Researcher: The surface this binder covers on bacterial PhnG, a phosphonate C-P lyase system protein, is made of helices, strands and the loops between them. The binder is an 81-residue minibinder.

Target: MSSVNERPTDLPVDRSHRFELLAQLPERAAHELADHALTIVSGHVDIIVPPTVGMLMARAIDGAKGDQFNLAEILVTEARVTVNGHDGWAMVMGRRPDHALAVALIDACAEASPAVRTMVDRTIRHAASDRSASDARSWQDLAPTRVDFEISN

Starting binder: MEVSQDLRIFRDEEGWKIRYRVSVKEGSLEATASLPEDLLENDKSYSKDEVRELIRKLSEFRKEAERLAKEFIEFVKEASR

Computed backbone of the complex, before any changes:
């Protein structure tokens, strides 16, 4: 049954939705939230999959033909950790090893601690609201990944 | 101009490393930094401070590599003008 009548700040975020919202956090917000979560959760961290850059293929079915075809290649960075035995996982857009590791840690800590889960859910709902407002004003900035170069001789 | 980029964490004889490579027709740039030697060792558990430091190192490496990559692309553009 839907919980739409509950107050928004009291509504839990399921883990699947949390994944999506965490992946969309700005870099600084993700780093800060991971730091806060690690402060709250006592224990140790295991890195199961270090940050790894890969490609996802978005696929679609042509309605007229019924054939599958590739719609887009999406660059992502994946990471997996455990915190006190609780799995955490991340898949974030771009070549962002630090972001992927931070999100994976947040995910694991939210599973390990109800206090962290509440803090994380509040933070990501706030960020989603702020992003909607920001998109209305300044979403034309292109800044997915910056590249700095030096020629080696 | 077509630009190819690769970022990878890998292990060699010197230990664990992170590498950023940028390739264009005219050449390539590669940046590399060392990571903790015991990354992904069996039974390795990280303290909170070790994980914070790893995030910091990864962030600093990515930002520096991106800065260098931008300079390389600008250099190639000027040289081909």
């Amino acid at each position: 049954m839907s919980s739409v009548n509950e107050r928004p700040t009291d509504l839990p975020v399921d883990r699947s939705h949390r994944f999506e919202l965490l992946a969309q956090l700005p870099e600084r917000a993700a780093h800060e939230l991971a730091d806060h979560a690690l402060t709250i959760v006592s224990g140790h961290v295991d890195i199961i999959v270090p940050p790894t850059v890969g490609m996802l293929m978005a696929r679609a079915i042509d309605g007229a033909k019924g054939d599958q075809f590739n719609l887009a290649e999406i660059l992502v960075t994946e990471a997996r950790v455990t915190v006190n035995g609780h799995d955490g996982w991340a898949m974030v857009m771009g070549r962002r090893p630090d972001h992927a590791l931070a999100v994976a840690l947040i995910d694991a800590c939210a599973e390990a601690s109800p206090a962290v889960r509440t803090m994380v859910d509040r933070t990501i709902r706030h960020a989603a609201s702020d992003r909607s407002a920001s998109d209305a004003r300044s979403w034309q900035d292109l800044a997915p990944t910056r590249v700095d170069f030096e020629i080696s001789n | 101009m077509e630009v190819s980029q690769d970022l990878r964490i890998f292990r060699d004889e010197e230990g664990w490393k992170i590498r950023y490579r940028v390739s264009v027709k005219e050449g390539s740039l590669e940046a590399t930094a060392s990571l903790p030697e015991d990354l992904l060792e069996n039974d390795k558990s990280y303290s909170k401070d070790e994980v914070r430091e790893l995030i910091r190192k990864l962030s600093e490496f990515r930002k520096e590599a991106e800065r260098l990559a931008k300079e390389f692309i600008e250099f190639v553009k000027e040289a081909s003008r």

How do they meet?

Modeller: All structures and binding outcomes here are predictions, untested by experiment. The binder's helix lies across target residues including Leu38, Leu101 and Leu105, with salt bridges to Glu27, Asp35 and Asp98. Its first strand reaches target Pro51, Arg95 and Pro97, and its loop residue Tyr46 pairs backbones with target Val45.

Researcher: What happens with isoleucine in place of Gln5, in the binder's first strand?

Modeller: Predicted affinity decreases sharply. Gln5 rests against target Arg95 and makes a backbone hydrogen bond with it. The variant has no reliable placement, so there are no new contacts to explain the loss. The starting design remains the incumbent, the best so far.

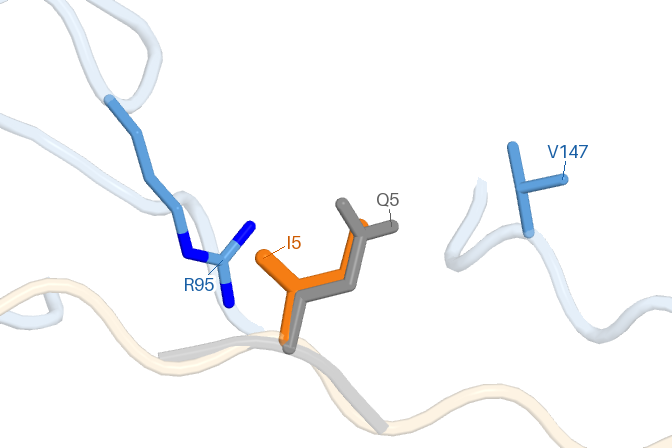
Isoleucine in place of Gln5 near target Arg95 and Val147, with the old side chain gray, the new one orange and target residues blue. Throughout, dashed lines are the polar contacts of just the one model drawn; a bond that most other predictions lack is treated as absent in the text.

Researcher: And glutamine in place of Leu40, in the binder's loop?

Modeller: It is a much poorer predicted binder and is dropped. Leu40 lies against target Ile47 and Pro50, while the variant finds no convincing position. A polar amide probably suits that greasy patch badly.

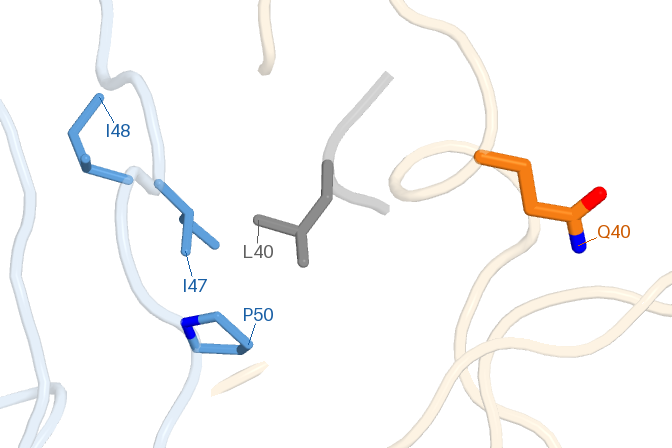
Glutamine in place of Leu40, overlaid on the earlier pose, with target Ile47, Ile48 and Pro50.

Researcher: Proline in place of Lys48, at the start of the binder's helix?

Modeller: That is predicted to stabilize the complex, and it becomes the incumbent. Lysine touches target Leu38; proline meets Ser42 instead, and the binder shifts. Proline fits well at the beginning of a helix, so its rigidity may help seat this end.

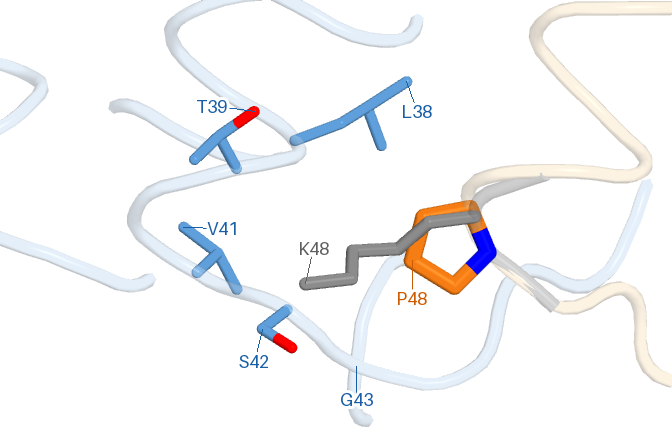
Proline in place of Lys48, with target Leu38, Thr39 and Ser42.

Researcher: Leucine in place of Asn42, in the binder's loop?

Modeller: It is expected to hurt, so asparagine stays. Neither side chain holds a steady contact with the target. Leaving a hydrophobic group without a partner could be the cost.

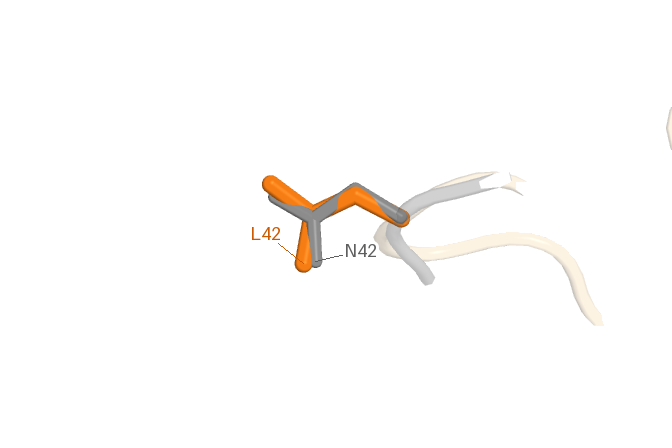
Leucine in place of Asn42, with no target residue close enough to show.

Researcher: What about isoleucine in place of Gln5, now with Pro48 present?

Modeller: Predicted affinity increases, giving a new incumbent. Isoleucine stays against target Arg95, plausibly along the nonpolar part of its side chain, although the backbone hydrogen bond goes. Binder Val51 also gains target Leu38. The opposite outcome earlier suggests that this replacement depends on the seating that comes with Pro48.

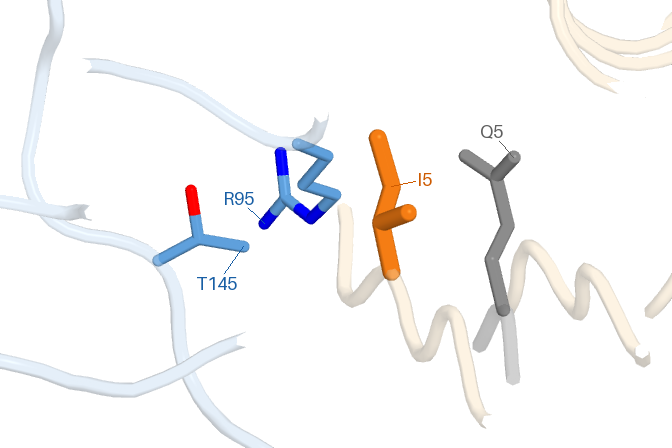
Isoleucine in place of Gln5, with target Arg95 and Thr145.

Researcher: Methionine in place of Leu54, in the binder's helix?

Modeller: It is predicted to destabilize the complex greatly, and leucine stays. Methionine keeps leucine's contact with target Leu101 and adds Ile47. Binder Leu39 also reaches Ile47, but Leu40 loses it, and binder Ser59 loses its hydrogen bond to target Asp98. The longer, more flexible side chain may disturb the surrounding fit.

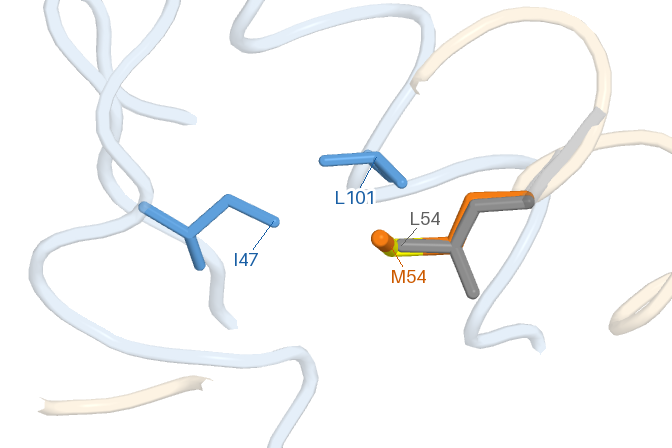
Methionine in place of Leu54, with target Ile47 and Leu101.

Researcher: Phenylalanine in place of the binder's Leu40?

Modeller: This design is a poorer predicted binder and is set aside. The ring touches target Ile47 and Pro50 just as leucine does, but binder Leu7 leaves target Val53 and binder Val51 leaves target Leu38. Taken with glutamine, this suggests that size matters here as well as hydrophobicity.

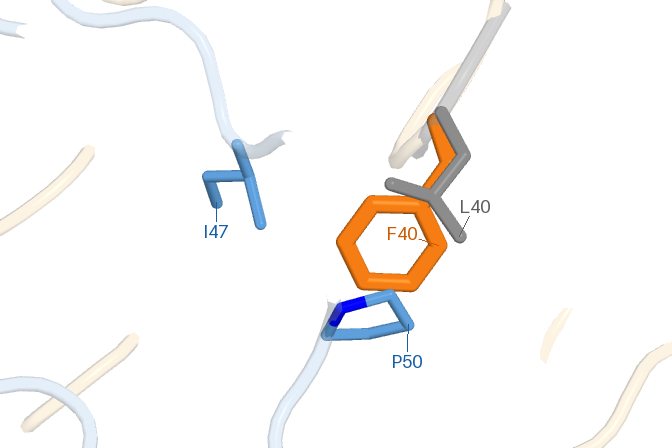
Phenylalanine in place of Leu40, with target Ile47 and Pro50.

Researcher: Glutamate in place of the binder's Pro48?

Modeller: That is expected to hurt badly, so proline remains. Proline sits against target Ser42, whereas the glutamate variant cannot be placed with confidence. Lost rigidity may contribute, as may adding negative charge near a surface that is partly acidic.

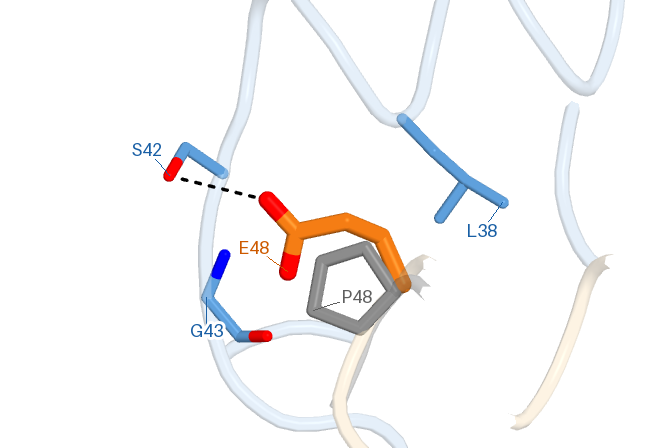
Glutamate in place of Pro48, with target Leu38, Ser42 and Gly43.

Researcher: Threonine in place of Ile55, further along the binder's helix?

Modeller: Predicted affinity decreases steeply, and the incumbent stands. Isoleucine nestles among target His31, Leu101 and Ala102; with threonine, no dependable arrangement emerges. A smaller side chain bearing a hydroxyl probably fills this largely nonpolar spot poorly.

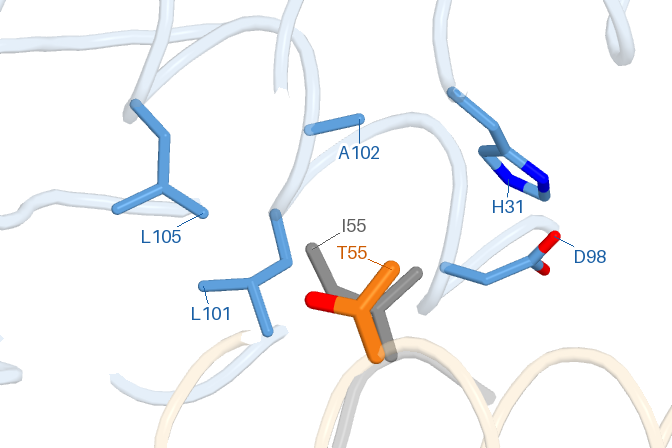
Threonine in place of Ile55, with target His31, Leu101, Ala102 and Leu105.

Researcher: Arginine in place of Glu30, in the binder's third strand?

Modeller: It is predicted to destabilize the complex severely and is not kept. Neither residue touches the target consistently. Binder Trp16 gains target Pro50, while binder Leu40 loses Ile47 and Pro50, and binder Ser59 loses its hydrogen bond to Asp98. The contacts do not reveal why reversing this charge has such reach.

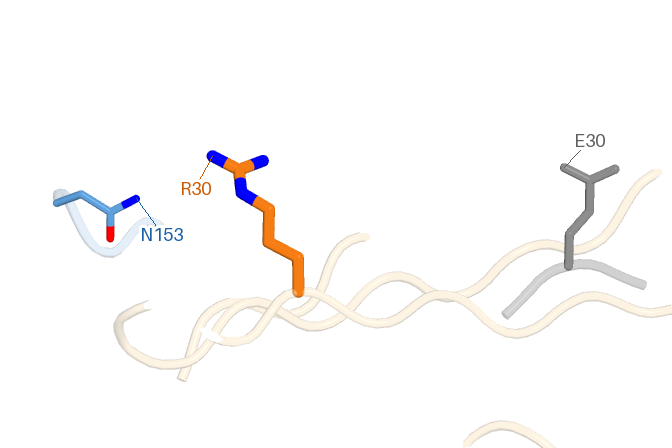
Arginine in place of Glu30, with the old binder overlaid on the new pose, near target Asn153.

Researcher: Lysine in place of Arg52, in the binder's helix?

Modeller: Predicted affinity is about the same, so arginine stays. Lysine preserves the salt bridge to target Asp35, the hydrogen bond to Thr39 and the packing against Leu38, though not the bond to Asp35's backbone. Binder Pro48 gains target Leu38, and binder Ile55 gains Leu105. Either long, positive side chain seems to serve.

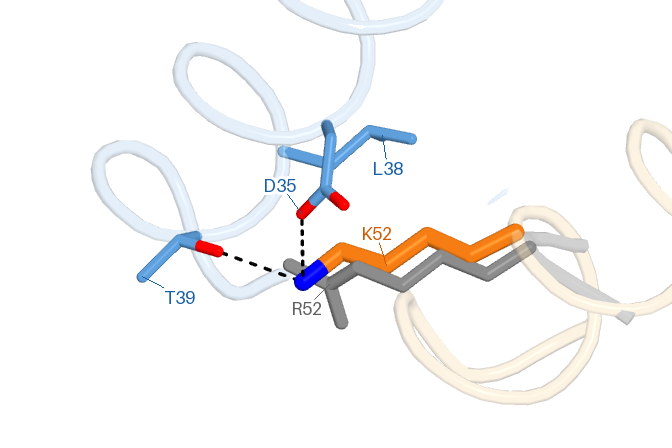
Lysine in place of Arg52, with target Asp35, Leu38 and Thr39.

Researcher: And leucine in place of Asn42, now that the binder has Ile5 too?

Modeller: This is a better predicted binder and takes over as incumbent. Where asparagine has no steady partner, leucine now lies against target Pro50, as does binder Trp16. Binder Leu40 gives up Ile47 and Pro50, and binder Ser59 loses a hydrogen bond to target Glu27. Leucine apparently pays off once it can reach a nonpolar surface, which it does not in the earlier design.

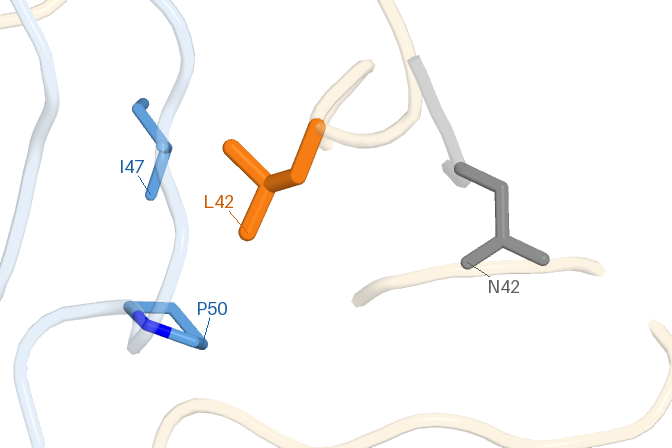
Leucine in place of Asn42, with the old binder overlaid on the new pose, beside target Ile47 and Pro50.

Researcher: Valine in place of the binder's Arg52?

Modeller: It is expected to make little difference, and the incumbent holds. Valine merely touches target Asp35, giving up arginine's salt bridge, hydrogen bonds and contact with Leu38, which binder Pro48 picks up. Those polar links look dispensable, perhaps because water competes for them.

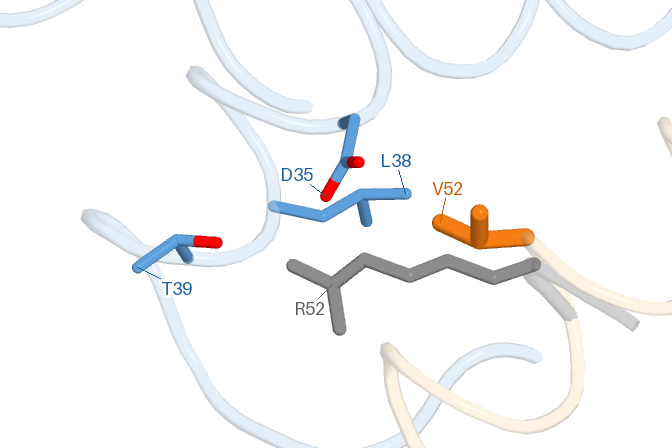
Valine in place of Arg52, with target Asp35, Leu38 and Thr39.

Researcher: Alanine in place of Phe61, in the binder's helix?

Modeller: That gives a far poorer predicted binder, so phenylalanine stays. Neither residue makes lasting contact with the target. Binder Leu7 loses target Arg95, although binder Arg52 gains packing against Asp35 and binder Ser59 bonds to Glu27. The large ring may support the binder's own fold.

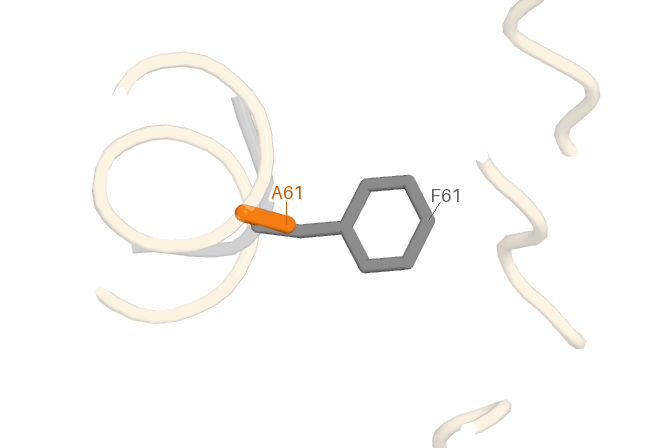
Alanine in place of Phe61, with no target residue close enough to show.

Researcher: Glutamate in place of Asp6, in the binder's first strand?

Modeller: Predicted affinity hardly moves, and aspartate is retained. The charge is conserved and neither residue engages the target steadily. Binder Arg52 adds packing against target Asp35, to no evident benefit.

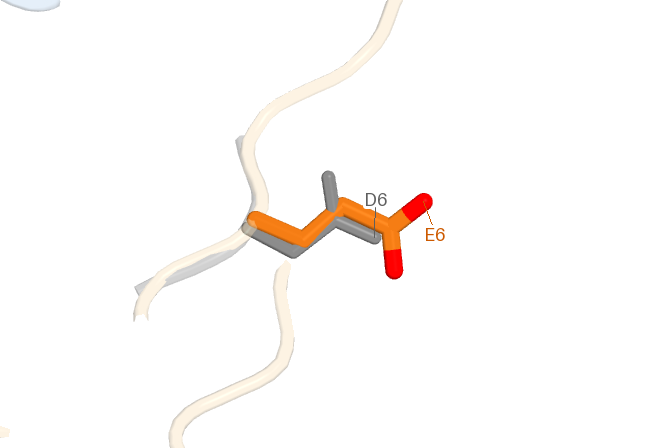
Glutamate in place of Asp6, with no target residue close enough to show.

Researcher: Aspartate in place of Glu41, in the binder's loop?

Modeller: The complex is predicted to be about as stable, so the incumbent is unchanged. Neither acid has a regular target partner, which probably makes the shortening harmless.

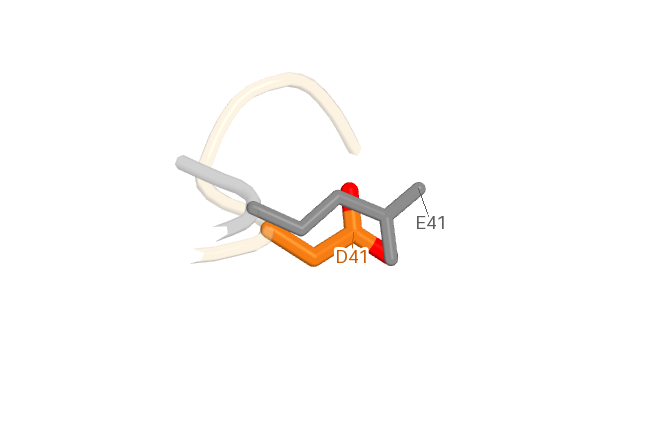
Aspartate in place of Glu41, with no target residue close enough to show.

Researcher: Glutamate in place of Lys70, late in the binder's helix?

Modeller: It is expected neither to help nor to hurt, and lysine stays. Both side chains are clear of the interface. Unlike position 30, this site seems to tolerate a charge reversal.

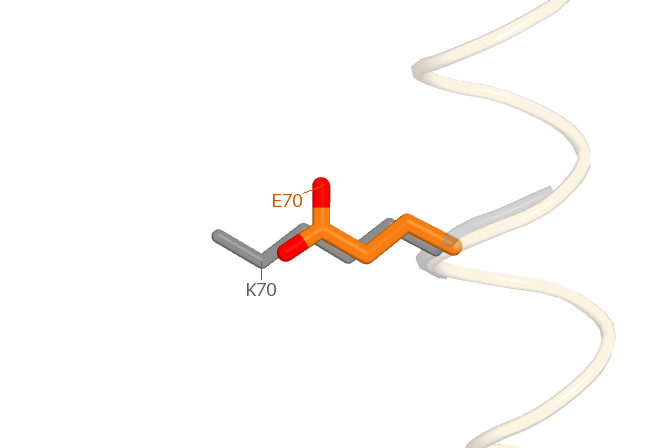
Glutamate in place of Lys70, with no target residue close enough to show.

Researcher: Lysine in place of Pro48, restoring the binder's original residue?

Modeller: Predicted affinity decreases, so proline is kept. Lysine trades target Ser42 for Leu38, while binder Arg52 gains packing against Asp35 and binder Ser59 bonds to Glu27. Those additions do not compensate, consistent with proline's shape mattering even alongside the later replacements.

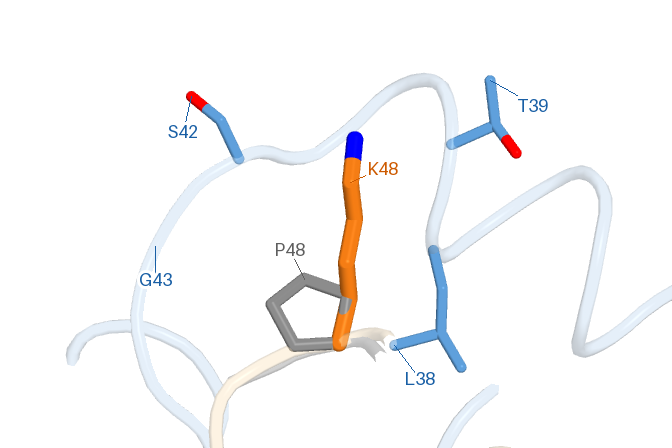
Lysine in place of Pro48, with target Leu38, Thr39 and Ser42.

Researcher: Which design is best overall?

Modeller: The incumbent, with isoleucine in place of Gln5, leucine in place of Asn42 and proline in place of Lys48. It is a far better predicted binder than the start, with a confidently modelled interface.

Final binder: MEVSIDLRIFRDEEGWKIRYRVSVKEGSLEATASLPEDLLELDKSYSPDEVRELIRKLSEFRKEAERLAKEFIEFVKEASR

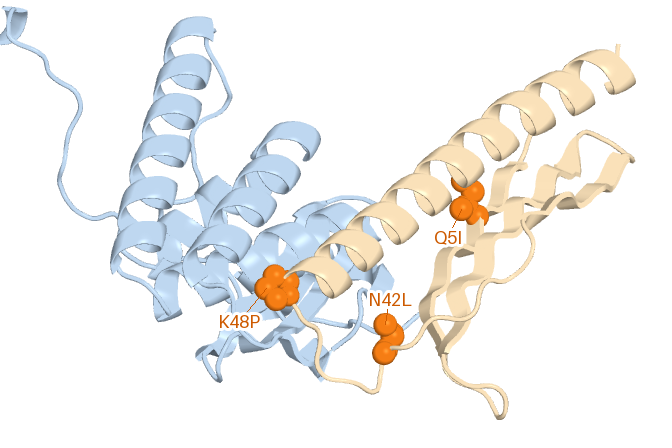
The whole final complex, with the target pale blue, the binder pale orange and the side chains that differ from the start as orange spheres.

Researcher: So what does this target want from a binder?

Modeller: The predictions favor closely fitted aliphatic side chains on the binder's helix: Val51, Leu54 and Ile55 over the patch formed by target Leu38, Leu101 and Leu105, with Pro48 beginning the helix beside target Ser42. With that proline present, they favor Ile5 against target Arg95, and then Leu42 against target Pro50.

Binder Tyr46 pairs with target Val45, Leu7 and Leu58 cover target Pro97, and Arg62 bridges to target Glu27 and Asp98, though no replacement tests these. Binder position 52 tolerates arginine, lysine or valine.

The predictions disfavor glutamine or phenylalanine at binder position 40, lysine and especially glutamate at 48, methionine at 54 and threonine at 55. They also favor keeping the binder's Glu30 and Phe61, even though neither steadily touches the target.